Biochemist: The target is anaerobic ribonucleoside-triphosphate reductase-activating protein: MYYSSYKKYDVLNGVGLRHSLFVSGCTHYCKGCFNKRAWDFTYGEVFTEEMQDQIIKDINNSEIHIKGLSVLGGEPFDNVLELYPFIEKFKTKCVNKDLWIWSGYTFEEIVTDDLKKNLLTFADVLIDGRYMEEKRDLTLKFRGSSNQRVIDVQKTLSQNKIVLLYKESFQSF

The starting minibinder is: SSKEAYRRYAVQVLTEKFSEQVRSAAAIYGISKKDLADLLKEFKALFKAEGLPTADKINDLAVKIIFKISRIAR

Here is the predicted structure of the unmutated complex.
């Protein structure tokens, strides 16, 4: 797997101060995509074990409290086989740190694929849905277009119905 | 121009989002209301000096303020 960037101290991509991993590779090809370079599965750097261990260290040993990890970029769920071992390590080694994932797939699409679903079960929050330029809205939190959702993954899985964080006036932090 | 007005609106929206994160950090570390007010004033001054900064630049400025909050609390 390749990653296009790793951003320490991200204030935009999730609630709280976070570190963010932008993976490479995407098969959605959305019109008006913000990061077309990330469609290439070989764009950026190789996601080595050394890089994985560095991210874990940065999350645990920061001078400032880090709330969790955000995973974006291209499409995280097009990288499940290589992303899953890292996420498992993160959840094991980074106690009380949350996980936010952005996907162009919907929750419903993800759960029909066993490998994608297994990765999804680690997440606290999923931002789902393809970016749609015609539905763009700058005021939306954590998403670019109004068709996208901010999903409480754990409540959704346990209640067996979609639980939204924003459109239903749920907690935004 | 309408493009410049749109950019100013986008920067205003981002500035408020970053200010919320600064206030959240102040609450976590337990600094005084006066120190928070001084740091928010510093953040606005750095932001104004930048003109129409990028989201990455605003992020970096907010992070600098959050580091200052953590050091005041020590």
């Amino acid at each position: 797997m390749y990653y296009s960037s790793y951003k320490k101290y991200d204030v935009l991509n999730g609630v709280g101060l976070r570190h963010s991993l932008f993976v490479s590779g995407c098969t959605h090809y959305c019109k008006g995509c913000f990061n077309k370079r990330a469609w290439d599965f070989t764009y950026g750097e190789v996601f080595t074990e050394e890089m994985q261990d560095q991210i874990i260290k940065d999350i645990n040993n920061s001078e400032i409290h880090i709330k969790g990890l955000s995973v974006l970029g291209g499409e995280p769920f097009d990288n499940v086989l290589e992303l899953y071992p890292f996420i498992e390590k993160f959840k094991t080694k980074c106690v009380n740190k949350d996980l936010w994932i952005w996907s162009g797939y919907t929750f419903e699409e993800i759960v029909t694929d066993d490998l994608k679903k297994n990765l999804l079960t680690f997440a606290d929050v999923l931002i789902d849905g393809r970016y749609m330029e015609e539905k763009r809205d700058l005021t939306l939190k954590f998403r670019g277009s109004s068709n996208q959702r901010v999903i409480d993954v754990q409540k959704t899985l346990s209640q067996n119905k979609i639980v939204l964080l924003y459109k239903e006036s749920f907690q935004s932090f | 121009s309408s493009k410049e007005a749109y950019r100013r609106y986008a920067v205003q929206v981002l500035t408020e989002k970053f200010s919320e994160q600064v206030r959240s950090a102040a609450a976590i570390y337990g600094i005084s209301k006066k120190d928070l007010a001084d740091l928010l004033k510093e953040f606005k001054a750095l932001f104004k000096a930048e003109g129409l900064p990028t989201a990455d630049k605003i992020n970096d400025l907010a992070v600098k303020i959050i580091f200052k909050i953590s050091r005041i609390a020590r």

Structural biologist: Every structure and binding outcome here is computed, not measured.

Biochemist: Would you label the binder swap S70W beneficial, detrimental or neutral?

Structural biologist: Beneficial, by prediction. On helix 3, serine only grazes target I64, whereas tryptophan rests against both E63 and I64, probably because its broad ring reaches farther across that loop. Elsewhere, binder Y6 gains a hydrogen bond to target R136, D60 replaces D56 in the salt bridge to target K7, and N59 and F67 lose some packing. W70 joins the parent sequence.

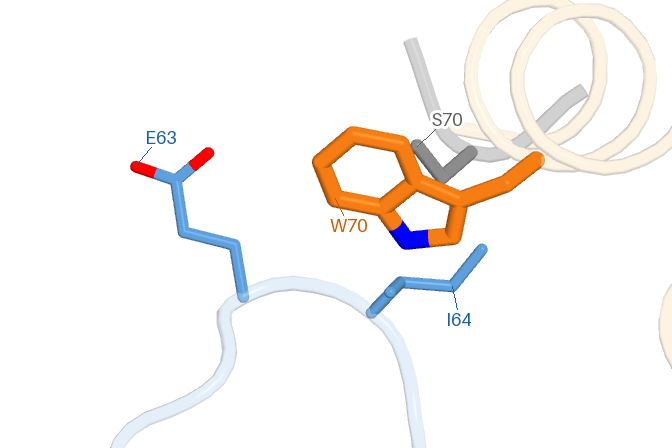
S70W beside target E63 and I64, with the old side chain gray, the new one orange and target residues blue. Dashes in these pictures mark polar contacts in a single prediction; the description keeps to bonds found in a majority of the models.

Biochemist: Would A62K make a stronger or weaker binder?

Structural biologist: Much weaker, the predictions say. This helix 3 alanine lightly brushes target V11. The variant can't be placed reliably, so its contacts are unknown, but a long, charged lysine may not fit beside that nonpolar residue. A62 stays.

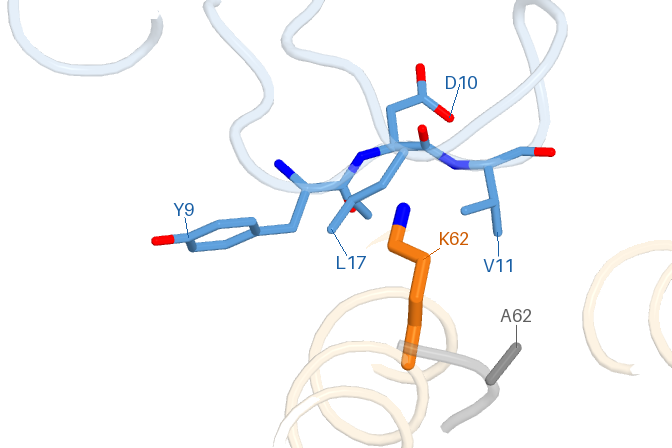
A62K laid onto the parent's pose, with target Y9, D10, V11 and L17.

Biochemist: Does F18L retain, exceed or fall short of the parent sequence's binding?

Structural biologist: It's predicted to far exceed it. Both side chains lie against target V11 and L12 from helix 1. With leucine, binder L14 also reaches target L12, Q21 hydrogen-bonds to the target's G16 backbone, and D56 regains its salt bridge. Removing the bulky ring may let the neighbors settle. L18 is carried forward.

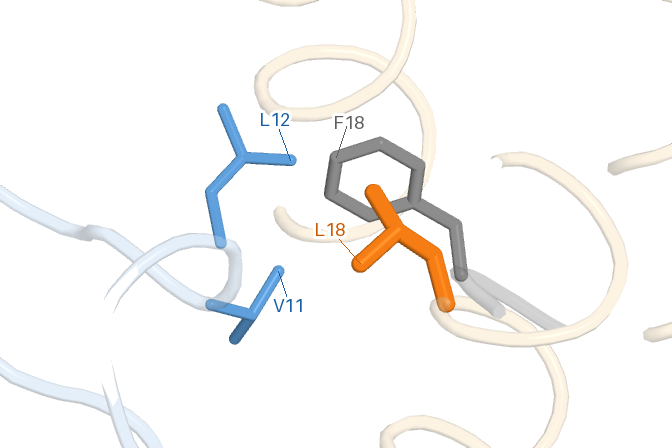
F18L with target V11 and L12.

Biochemist: Is binding impaired by N59M?

Structural biologist: Yes, severely, as modelled. The helix 3 asparagine hydrogen-bonds to the backbone of target Y9, V11 and L12. Methionine touches V11 and L12 but can't reproduce those bonds, which likely explains the drop. The salt bridge from binder D56 also goes. N59 stays.

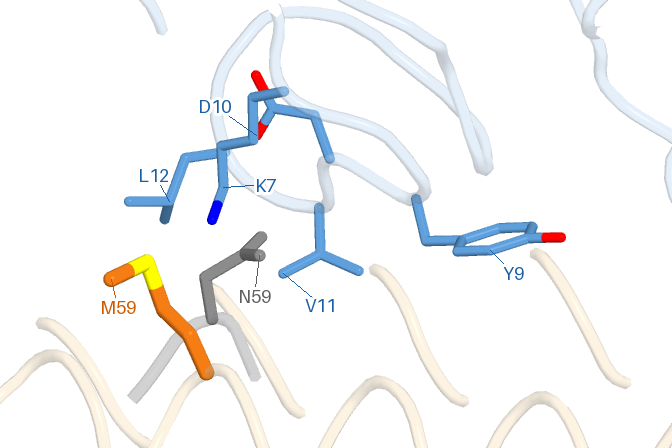
N59M with target K7, Y9, D10, V11 and L12.

Biochemist: Does binding survive K17R intact?

Structural biologist: Yes, it's expected to. On helix 1, lysine hydrogen-bonds to the backbone of target L138 and L140 and leans on T139. Arginine keeps only the L140 bond, suggesting the other contacts are dispensable. The parent sequence keeps K17.

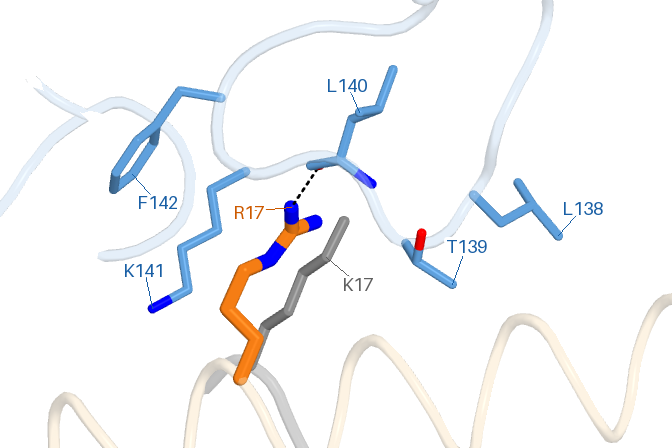
K17R with target L138, T139, L140, K141 and F142.

Biochemist: What does L18A do to binding?

Structural biologist: Nothing notable; predicted binding holds steady. Alanine gives up leucine's packing and just skims target L12, while binder K17, D56 and N59 lose contacts too. So F18L probably helped more by removing phenylalanine than by supplying leucine. L18 remains.

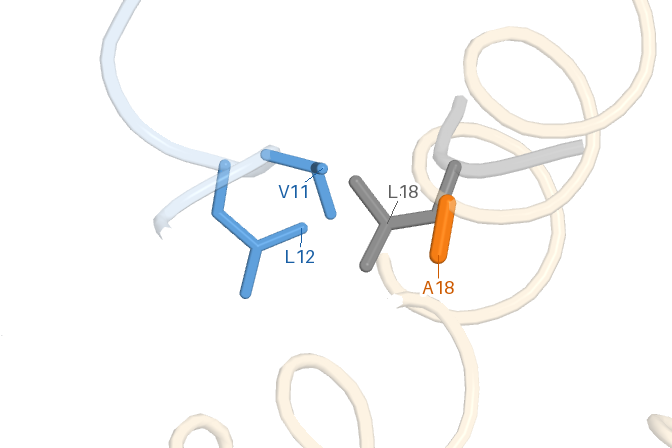
L18A with target V11 and L12.

Biochemist: Is Q21K beneficial, detrimental or neutral?

Structural biologist: Neutral, as computed. This helix 1 glutamine hydrogen-bonds to the backbone of target V11, G14 and G16. Lysine trades G16 for the target's terminal F173. Binder V13 and S24 gain packing, while L18, Y29 and N59 lose contacts, so the changes may cancel. Q21 stays.

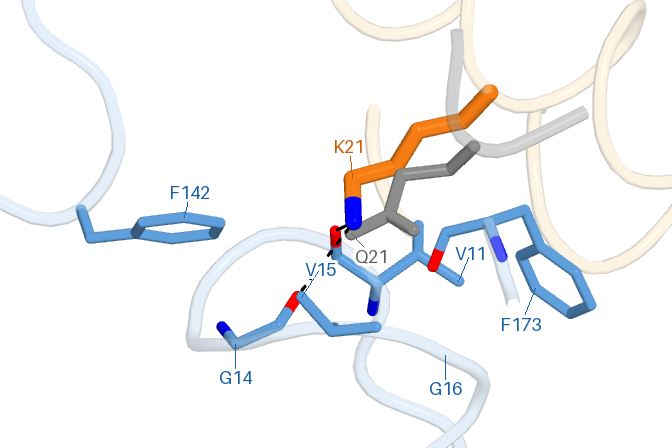
Q21K with target V11, G14, V15, G16, F142 and F173.

Biochemist: With F47V, would you call the binder stronger or weaker?

Structural biologist: Stronger, in the prediction. Neither side chain makes a consistent contact with the target from this helix 2 position, so the contacts don't explain the gain. V47 enters the parent sequence.

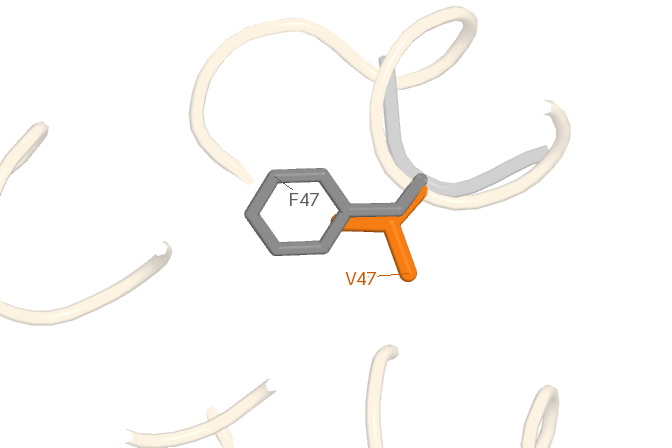
F47V, with no target residue near enough to draw.

Biochemist: Does the A55W variant retain, exceed or fall short of the parent's binding?

Structural biologist: It retains it, as modelled. The helix 3 alanine hardly reaches target L12. Tryptophan instead meets target L138, as does binder V13, but the added packing brings no clear benefit. A55 stays.

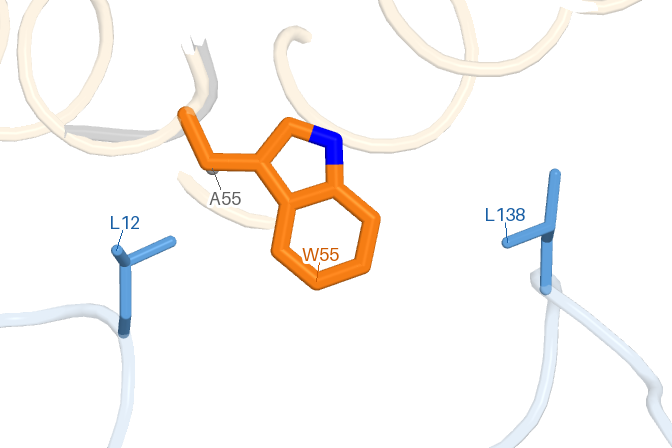
A55W with target L12 and L138.

Biochemist: Does A10Q impair binding?

Structural biologist: No, predicted binding is preserved. On helix 1, the longer glutamine turns a glancing touch on target L138 into packing. Again, covering more of that leucine seems to add little, and the swap isn't kept.

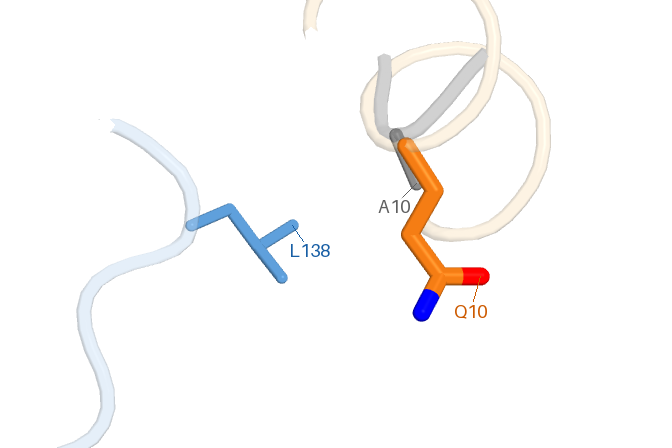
A10Q with target L138.

Biochemist: Does binding come through L18F intact?

Structural biologist: No, it's predicted to weaken sharply. Phenylalanine still sits against target V11 and L12, but binder L14 and N59 lose their hold on L12, despite new packing by binder V13 elsewhere. This mirrors F18L and suggests the ring disturbs its neighbors' fit. L18 stays.

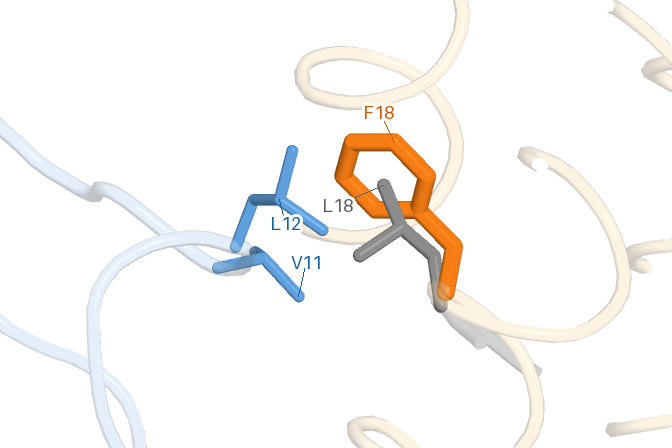
L18F with target V11 and L12.

Biochemist: What happens to binding with W70F?

Structural biologist: Computed binding holds steady. Phenylalanine covers target E63 and I64 as tryptophan does, so either ring seems to supply the surface that serine lacks. The parent sequence keeps W70.

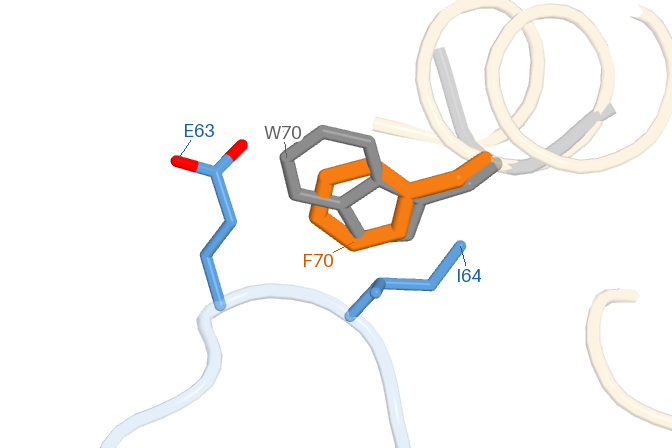
W70F with target E63 and I64.

Biochemist: Which label fits A10M: beneficial, detrimental or neutral?

Structural biologist: Neutral, by prediction. Like alanine, methionine only brushes target L138, and binder L14 slips off target L12 without evident cost. Position 10 looks tolerant, and alanine remains.

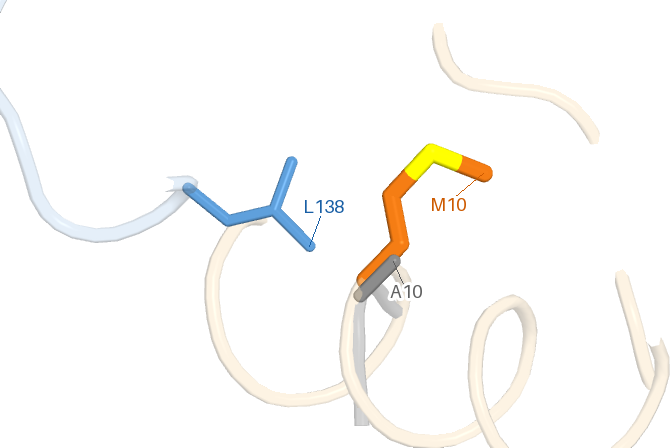
A10M with target L138.

Biochemist: Would I66E give a stronger or weaker binder?

Structural biologist: A far weaker one is predicted. In the parent, this helix 3 isoleucine makes light contact with target V11, L17 and I64. The variant yields no trustworthy arrangement to inspect, but a charge would plausibly be costly among those hydrophobic side chains. I66 stays.

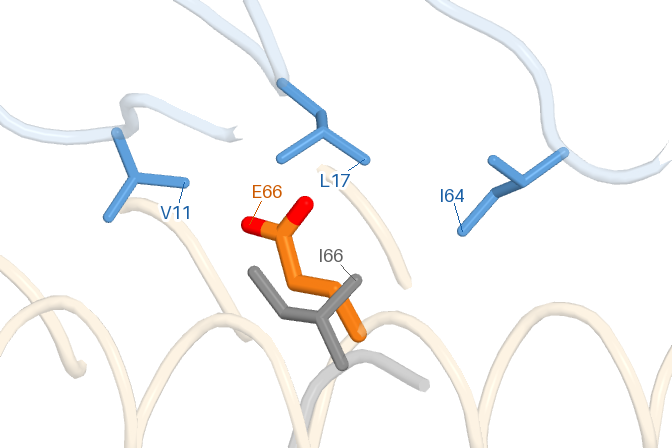
I66E with target V11, L17 and I64.

Biochemist: Does D56E retain, exceed or fall short of the parent's binding?

Structural biologist: It's expected to retain it. Either acid forms a salt bridge from helix 3 to target K7, so the extra length seems unimportant. D56 stays.

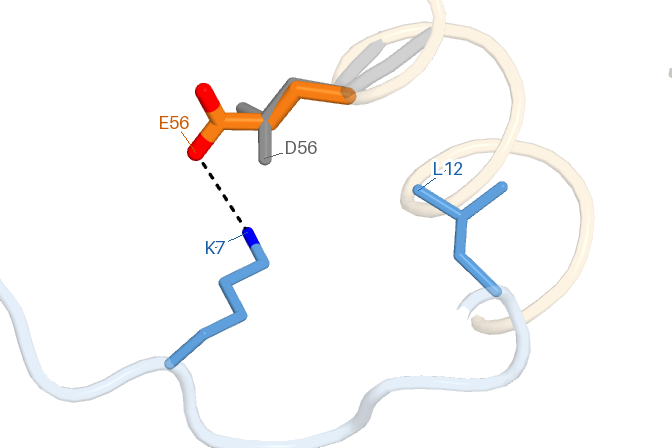
D56E with target K7 and L12.

Biochemist: Which variant comes out best overall?

Structural biologist: The one combining S70W, F18L and F47V, predicted to bind far better than the start: SSKEAYRRYAVQVLTEKLSEQVRSAAAIYGISKKDLADLLKEFKALVKAEGLPTADKINDLAVKIIFKIWRIAR

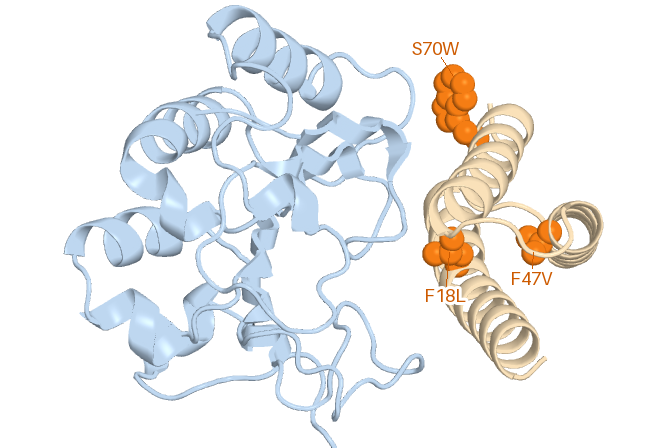
The final complex, with the target pale blue, the binder pale orange and side chains that differ from the start as orange spheres.

Biochemist: So what does this target want from a binder?

Structural biologist: The predictions favor a close fit around target Y9, V11 and L12, with binder N59 hydrogen-bonding to their backbone and glutamine or lysine at 21 bonding nearby. They favor leucine or alanine at binder position 18, an aromatic ring at 70 against target E63 and I64, and, for unclear reasons, valine over phenylalanine at 47.

Either acid suits binder position 56, facing target K7, and lysine or arginine suits 17, facing the target's L140 backbone. Binder Y6, Y29, D60, V63 and F67 also line the interface, though no swap tests them.

The predictions argue against phenylalanine at 18, methionine at 59, lysine at 62 and glutamate at 66. Those last two positions do better with alanine and isoleucine, however light their contacts look, while larger side chains at 10 or 55 offer no clear gain.